# Mutating a minibinder against a DUF6966 protein

The target is a DUF6966 domain-containing protein from Enterobacterales, and the sequence used here may be just one domain of it.

Target sequence: MISEQKKYLKSIAELLRDNGEYNLVKTLDNLYSRADTDPDQFIDDVKRLFGGMGTLNDIVFSKNGRPLIEENNKLEELRRKLYSACSSYKYIS

The binder is a 92-residue minibinder that starts as: SVNLTEEEREFYRRKYRRIFARRLDEFAEQVKKGNKEKALEALKKAMETAANGFLSKEDIREGFRNLREKIKGEPGWAEEAVDEAERILLAQ

Predicted complex (target, then binder):
């Protein structure tokens, strides 16, 4: 069951789109669209978004040189919720 | 012409300190893999992060102190690159 993970991923994609971070949005939309085809693989692919360079951890929302504190905090909260939901996922195998 | 509040400046400092640390970790990883070209690219990106003006000199010193521990025993070119990068950043 991956409905919670899909919901958080979609919310992150909407937040990125609303704040002009389009490159990662395509990756998230693609994962969302094929999540039900292979849920175990979807979870593994989403987990990779939390490590390495060029991931969700590198995104800092700003406007006119000022940080969008509320939007950045929301991203951090959603990322944390997605990570927790993926960590509790029971693999089908 | 935008003057940042203390809260806004500290917010950026915390975010960029984390990004700086991750880019230095990538340098150490590539050094251990023997990939000099990728290591130096990661170090260049770390320097760009540090040069954006939000990190303190102590943030920079701490990052390079931690990095030197991670590359202990690695080839001499790695330590030389770290020494030069820190010298450049602290001279700014």

The site runs from a glycine-rich loop around Met53, through helical Asn57 and Asp58, into a loop spanning Val60 to Pro67, and on to a helix bearing Ile69, Asn72, Asn73, Glu76 and Arg79. The binder faces it mainly with helix 1. All structures and effects described here are computed by a predictive model, and none is measured. Each step is compared with the current lead, the best design up to that point.

Step 1. Y12F/Y16M/R23W/A78V changes the binder's Tyr12, which rests against target Val60, Arg66 and Pro67 and hydrogen-bonds to the Gly65 backbone. Binder Tyr16 only grazes Val60, while Arg23 and Ala78 have no lasting target contact. The predicted effect is strongly negative, and no reliable binding arrangement emerges. Losing the tyrosine hydroxyl is a plausible cause, though the other mutations may contribute.

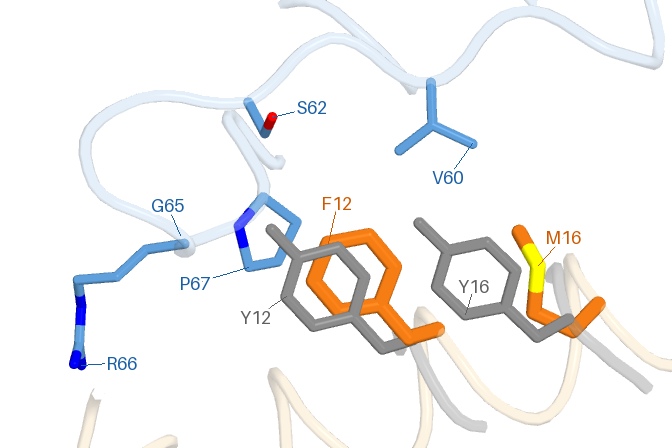
Y12F and Y16M near target Val60, Gly65, Arg66 and Pro67, with old side chains gray, new ones orange and target residues blue. Only one of the repeated predictions is pictured each time, with dashes for its possible hydrogen bonds; the text counts only contacts that most of the models share.

Step 2. E8P/Y12F/I19M removes the same hydroxyl and replaces binder Glu8, which forms a salt bridge with target Arg66 and touches Pro67, and Ile19, which lies against target Asp58. Predicted affinity decreases sharply, and the binder cannot be placed with confidence. Proline cannot form the salt bridge and may disturb the helix, but its share is unknown.

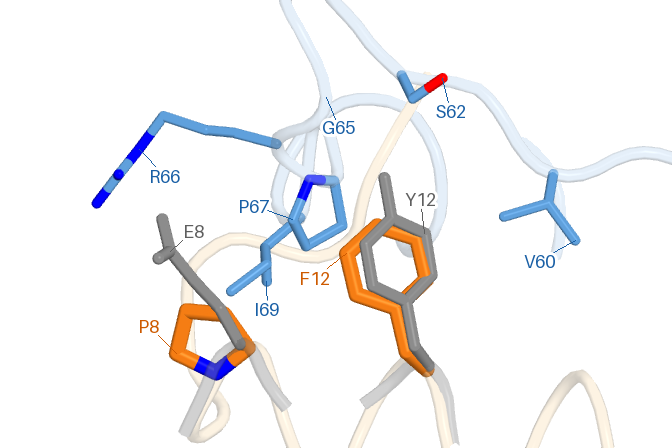
Y12F and E8P overlaid on the earlier pose, near target Gly65, Arg66 and Pro67.

Step 3. K15F replaces a binder lysine that touches target Val60 and pairs with Glu76. The mutation is predicted to be tolerated, with little change, and the starting design remains the current lead. Phe15 lies against target Asp58 and Val60, while binder Tyr12 loses touch with Val60. The new packing may roughly offset what is lost.

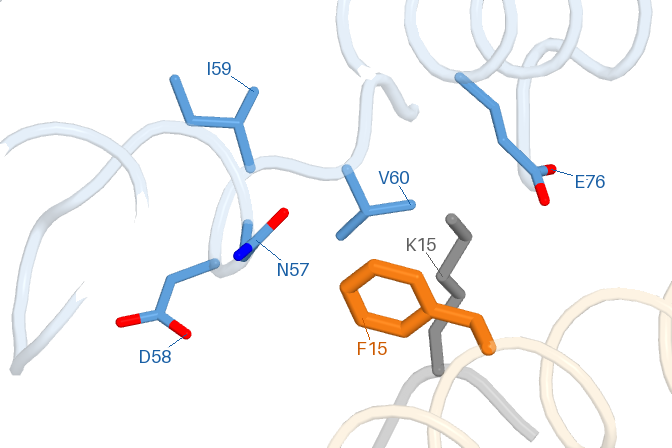
K15F beside target Asp58, Val60 and Glu76.

Step 4. R18E reverses the charge of a helix 1 residue with no persistent target contact. Predicted affinity increases, making this the current lead. Glu18 sits near the similarly charged target Glu76, so direct contacts do not explain the gain. It might ease repulsion among the many positive side chains on the binder's own helix.

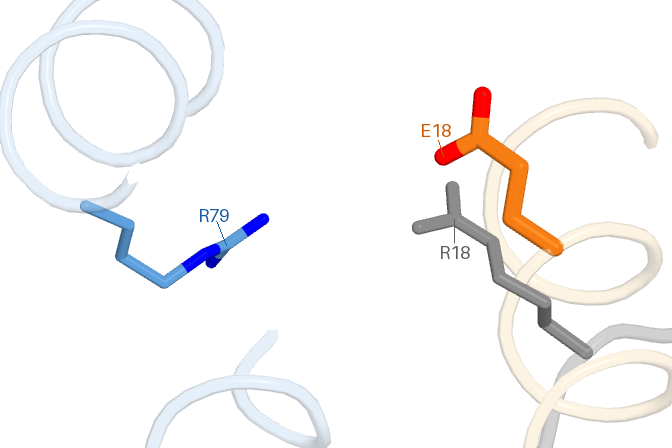
R18E with target Arg79.

Step 5. E8K reverses another charge, at the binder glutamate that pairs with target Arg66 and rests against it and Pro67. This is predicted to be severely damaging, leaving no dependable pose. The likely reason is that an attraction to Arg66 becomes a repulsion, and here no accompanying mutation clouds the result.

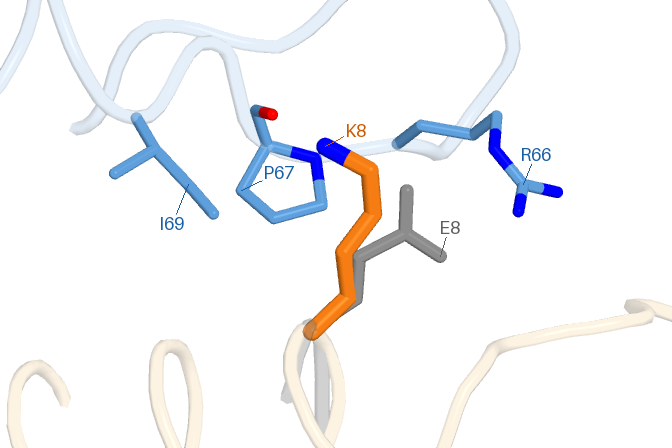
E8K overlaid on the earlier pose, near target Arg66, Pro67 and Ile69.

Step 6. F11Y/K15L/R23E/E26K spans much of helix 1. Binder Phe11 covers target Pro67, Ile69 and Asn72, and Lys15 pairs with target Glu76. In the current lead, binder Arg23 bonds to target Asp58 and the Gly52 backbone, while Glu26 brushes Gly52 and Met53. The predicted effect is heavily negative, with no convincing complex. Placing glutamate near Asp58 is one suspect among several.

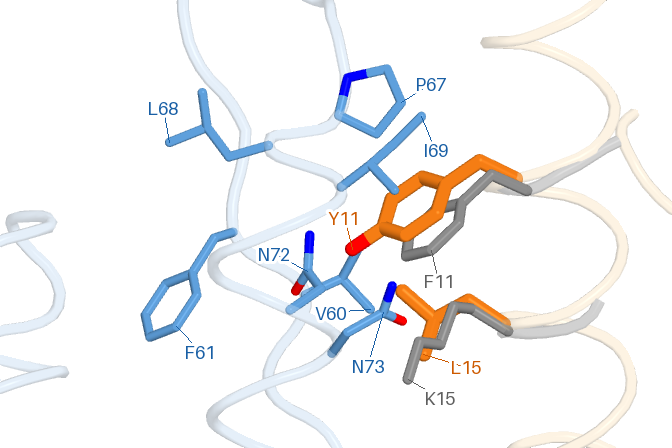
F11Y and K15L overlaid on the earlier pose, near target Val60, Pro67, Ile69 and Asn72.

Step 7. R22T shortens a binder arginine that leans on target Asn57 and hydrogen-bonds to its backbone. Predicted affinity is about unchanged, and the mutation is not kept. Thr22 makes its own hydrogen bond to Asn57, which may be enough, even though binder Tyr12 loses a bond to target Ser62 and Lys15 loses its salt bridge.

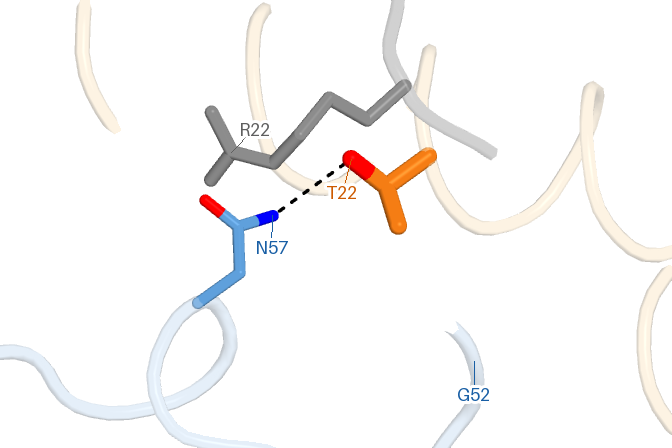
R22T beside target Gly52 and Asn57.

Step 8. Y12K/R14Y/R22N replaces the binder's Tyr12 ring on the Val60 to Pro67 loop, Arg14, which pairs with target Glu76, and Arg22, which holds target Asn57. The combination is predicted to be very damaging, and the binder's placement becomes uncertain. Lysine probably cannot mimic tyrosine's flat surface and hydroxyl, although the lost salt bridge could also matter.

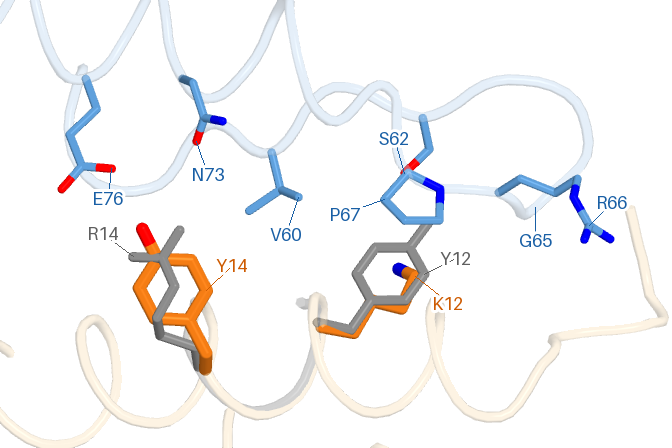
Y12K and R14Y overlaid on the earlier pose, near target Val60, Arg66, Pro67 and Glu76.

Step 9. R23I puts a branched hydrocarbon in place of the binder arginine that bonds to target Asp58 and the Gly52 backbone. Predicted affinity decreases. Ile23 touches target Met53, and binder Lys15 gains contact with Val60, but this nonpolar packing apparently does not repay the lost polar bonds.

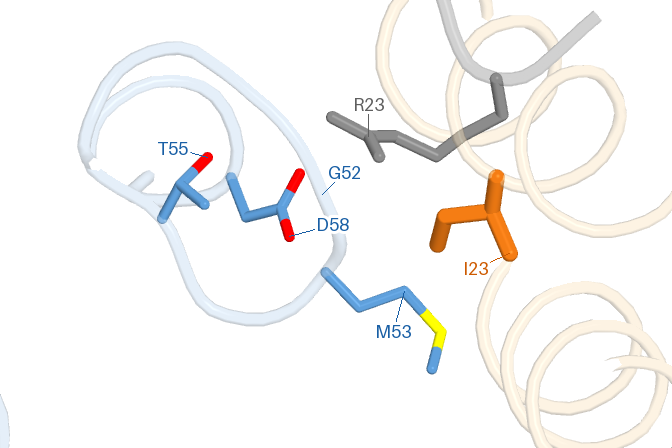
R23I near target Gly52, Met53 and Asp58.

Step 10. N52K alters the binder's Asn52, a helix 2 residue without a regular partner on the target. The predicted effect is positive, and N52K joins R18E in the current lead. Lys52 finds no regular partner either, so the contacts leave this gain unexplained.

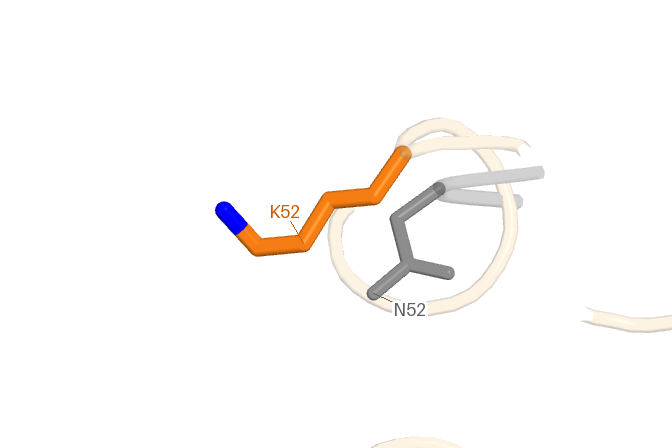
N52K on the binder, with no target residue near enough to draw.

Step 11. F11Y/S56T/G63A adds a hydroxyl to the binder ring covering target Pro67, Ile69 and Asn72, and changes binder Ser56 and Gly63, neither in steady contact. The set is predicted to be advantageous and is carried forward. Tyr11 keeps the packing and hydrogen-bonds to target Asn73, while binder Arg23 picks up backbone bonds to Gly52 and Gly54. These bonds could help, as could alanine stabilizing helix 3, but the contributions cannot be separated.

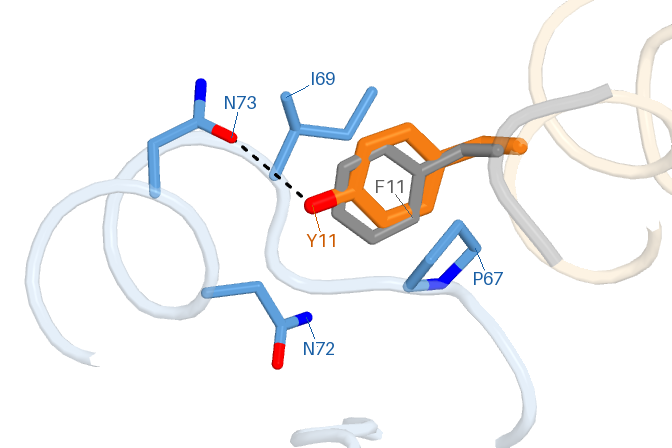
F11Y among target Pro67, Ile69, Asn72 and Asn73.

Step 12. Y12F/K15G/R22P/E26N removes the binder hydroxyl that bonds to target Ser62 and Gly65, along with the arginine on Asn57. Binder Lys15 and Glu26 only skim the target at this point. Predicted affinity decreases steeply, and no trustworthy pose remains. Glycine and proline both tend to destabilize helices, which may compound the lost hydrogen bonds.

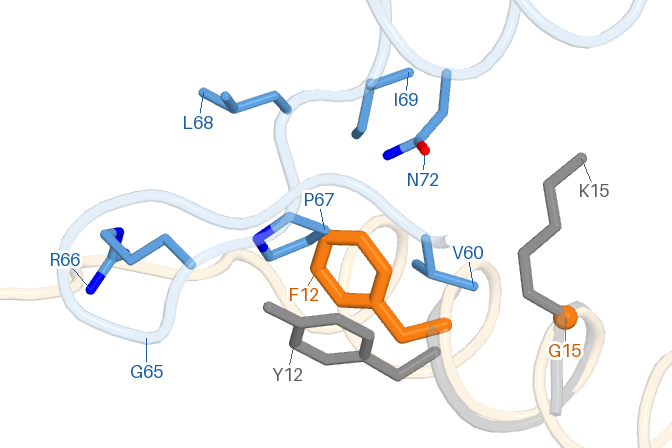
Y12F and K15G overlaid on the earlier pose, near target Val60, Gly65, Arg66 and Pro67.

Step 13. Y11F/K38G/E41R/T56S reverts binder Tyr11, with its bond to target Asn73, and Thr56. In helix 2 it changes Glu41, which touches target Met53, and Lys38, which like Thr56 has no stable contact. Predicted affinity increases, and this becomes the current lead. Phe11 keeps its packing, Arg41 still touches Met53, and Gly38 and Ser56 gain no partners. The Asn73 bond thus looks dispensable, but the contacts offer no clear reason for the gain.

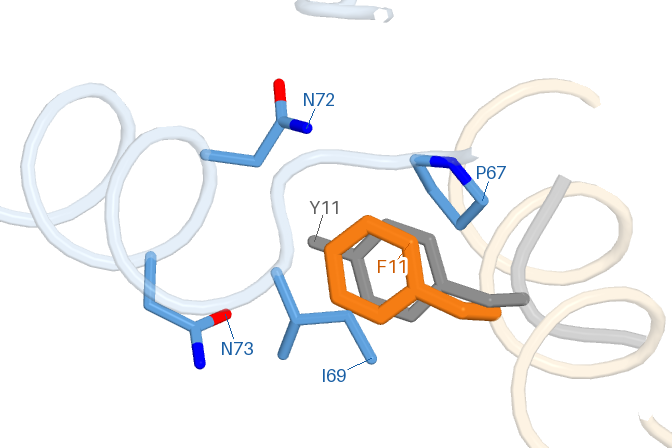
Y11F among target Pro67, Ile69, Asn72 and Asn73.

Step 14. R23Y replaces the binder arginine that pairs with target Asp58 and reaches the Gly52 and Gly54 backbones. The predicted effect is negative. Tyr23 lies against Met53 and Asp58 and hydrogen-bonds to the latter, and some packing appears elsewhere, but binder Glu26 loses a bond to Gly52. As with isoleucine, packing seems a poor substitute for arginine's charge and hydrogen-bond donors.

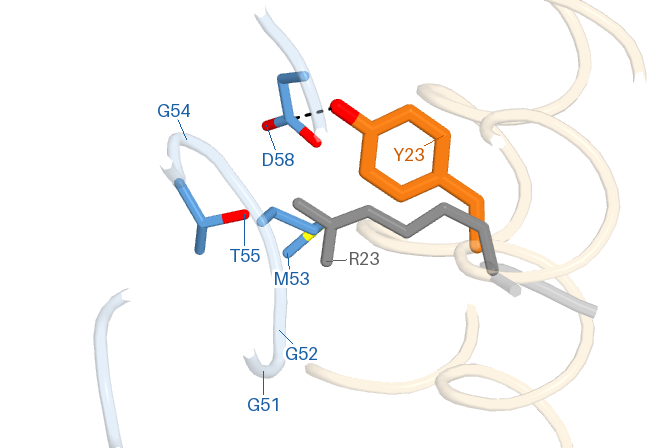
R23Y near target Gly52, Met53, Gly54 and Asp58.

Step 15. K15H changes the binder lysine that pairs with target Glu76 while sitting near the positive Arg79. It is predicted to be highly damaging. His15 touches target Val60, while binder Tyr12 loses its Ser62 bond and Arg66 packing, and Tyr16 leaves Val60. Phenylalanine also gives up the salt bridge yet is tolerated in the starting design, so disturbed neighbors may be the better explanation.

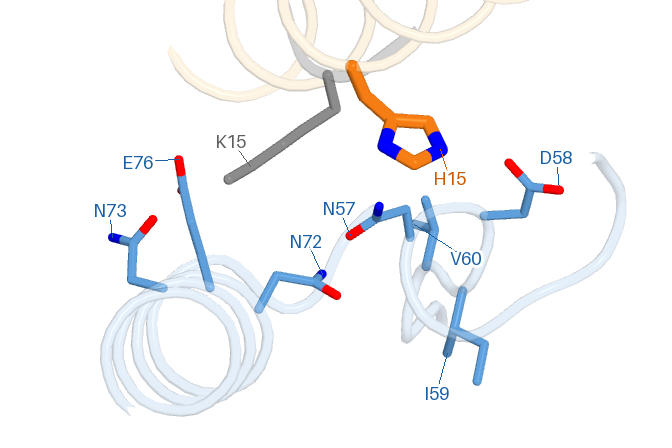
K15H beside target Asp58, Val60 and Glu76.

Step 16. F11W enlarges the binder ring seated on target Pro67, Ile69 and Asn72. A large decrease in predicted affinity follows. Trp11 keeps those partners and reaches Val60, but binder Tyr12 slips off Arg66, Glu26 loses its Gly52 bond and Arg41 leaves Met53. Despite some new packing, the bulkier ring probably shifts the binder out of its preferred fit.

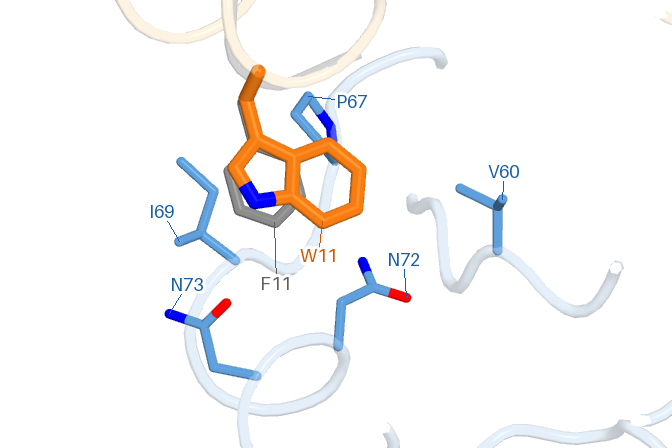
F11W among target Val60, Pro67, Ile69 and Asn72.

Step 17. V2A/L4H/T5Y/K45H reworks the binder's opening loop, where Val2 and Leu4 press against target Arg66 and Thr5 grazes it. Binder Lys45 lightly touches target Gly52, Thr55 and Asp58. The predicted effect is strongly negative, with no well-defined complex. Loss of nonpolar cover around Arg66 may be responsible, though no mutation is isolated.

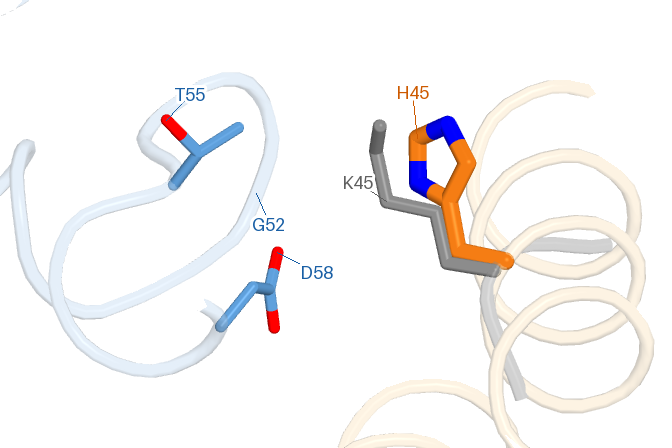
K45H overlaid on the earlier pose, near target Gly52, Thr55 and Asp58.

Step 18. L4Q/K15S/R22H alters the binder's Leu4 packing on target Arg66, its Lys15 salt bridge to Glu76 and its Arg22 contact with Asn57. Together these are predicted to be severely damaging, and the binder finds no reliable position. Weakening several points along the interface at once may be more than it can absorb.

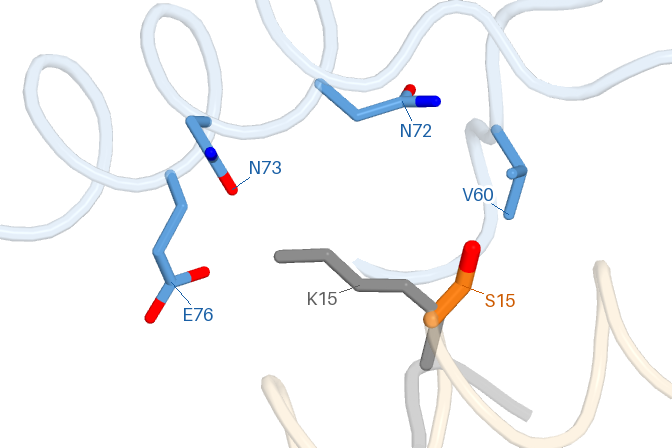
K15S near target Val60, Asn72, Asn73 and Glu76.

The best design overall is the one from step 13, which differs from the start by R18E/K38G/E41R/N52K/G63A. It ranks far above the start in the predictions, and its interface is modelled with confidence.

Final sequence: SVNLTEEEREFYRRKYREIFARRLDEFAEQVKKGNKEGALRALKKAMETAAKGFLSKEDIREAFRNLREKIKGEPGWAEEAVDEAERILLAQ

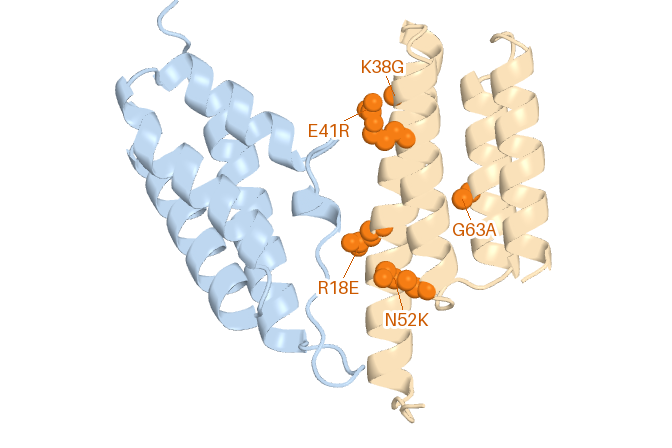
The final complex, with the target pale blue, the binder pale orange and side chains that differ from the start as orange spheres.

The predictions favor a binder that closely surrounds target Arg66 and Pro67. Binder Glu8 supplies the opposing charge, and position 11 suits phenylalanine or tyrosine. Nonpolar Val2 and Leu4 cover Arg66, while Tyr12 both packs against the loop and hydrogen-bonds to it, although these three are only changed alongside other mutations. At the other end of the site, binder Arg23 is preferred over isoleucine or tyrosine, probably because it serves both target Asp58 and the glycine-rich backbone.

There is some freedom elsewhere on the binder: position 22 accepts arginine or threonine against target Asn57, and position 15 accepts lysine or phenylalanine. Glu18 and Lys52 are favored without any evident attractive contact. The predictions argue against lysine at position 8, tryptophan at 11 and histidine at 15, and, less directly, against putting proline or glycine into helix 1.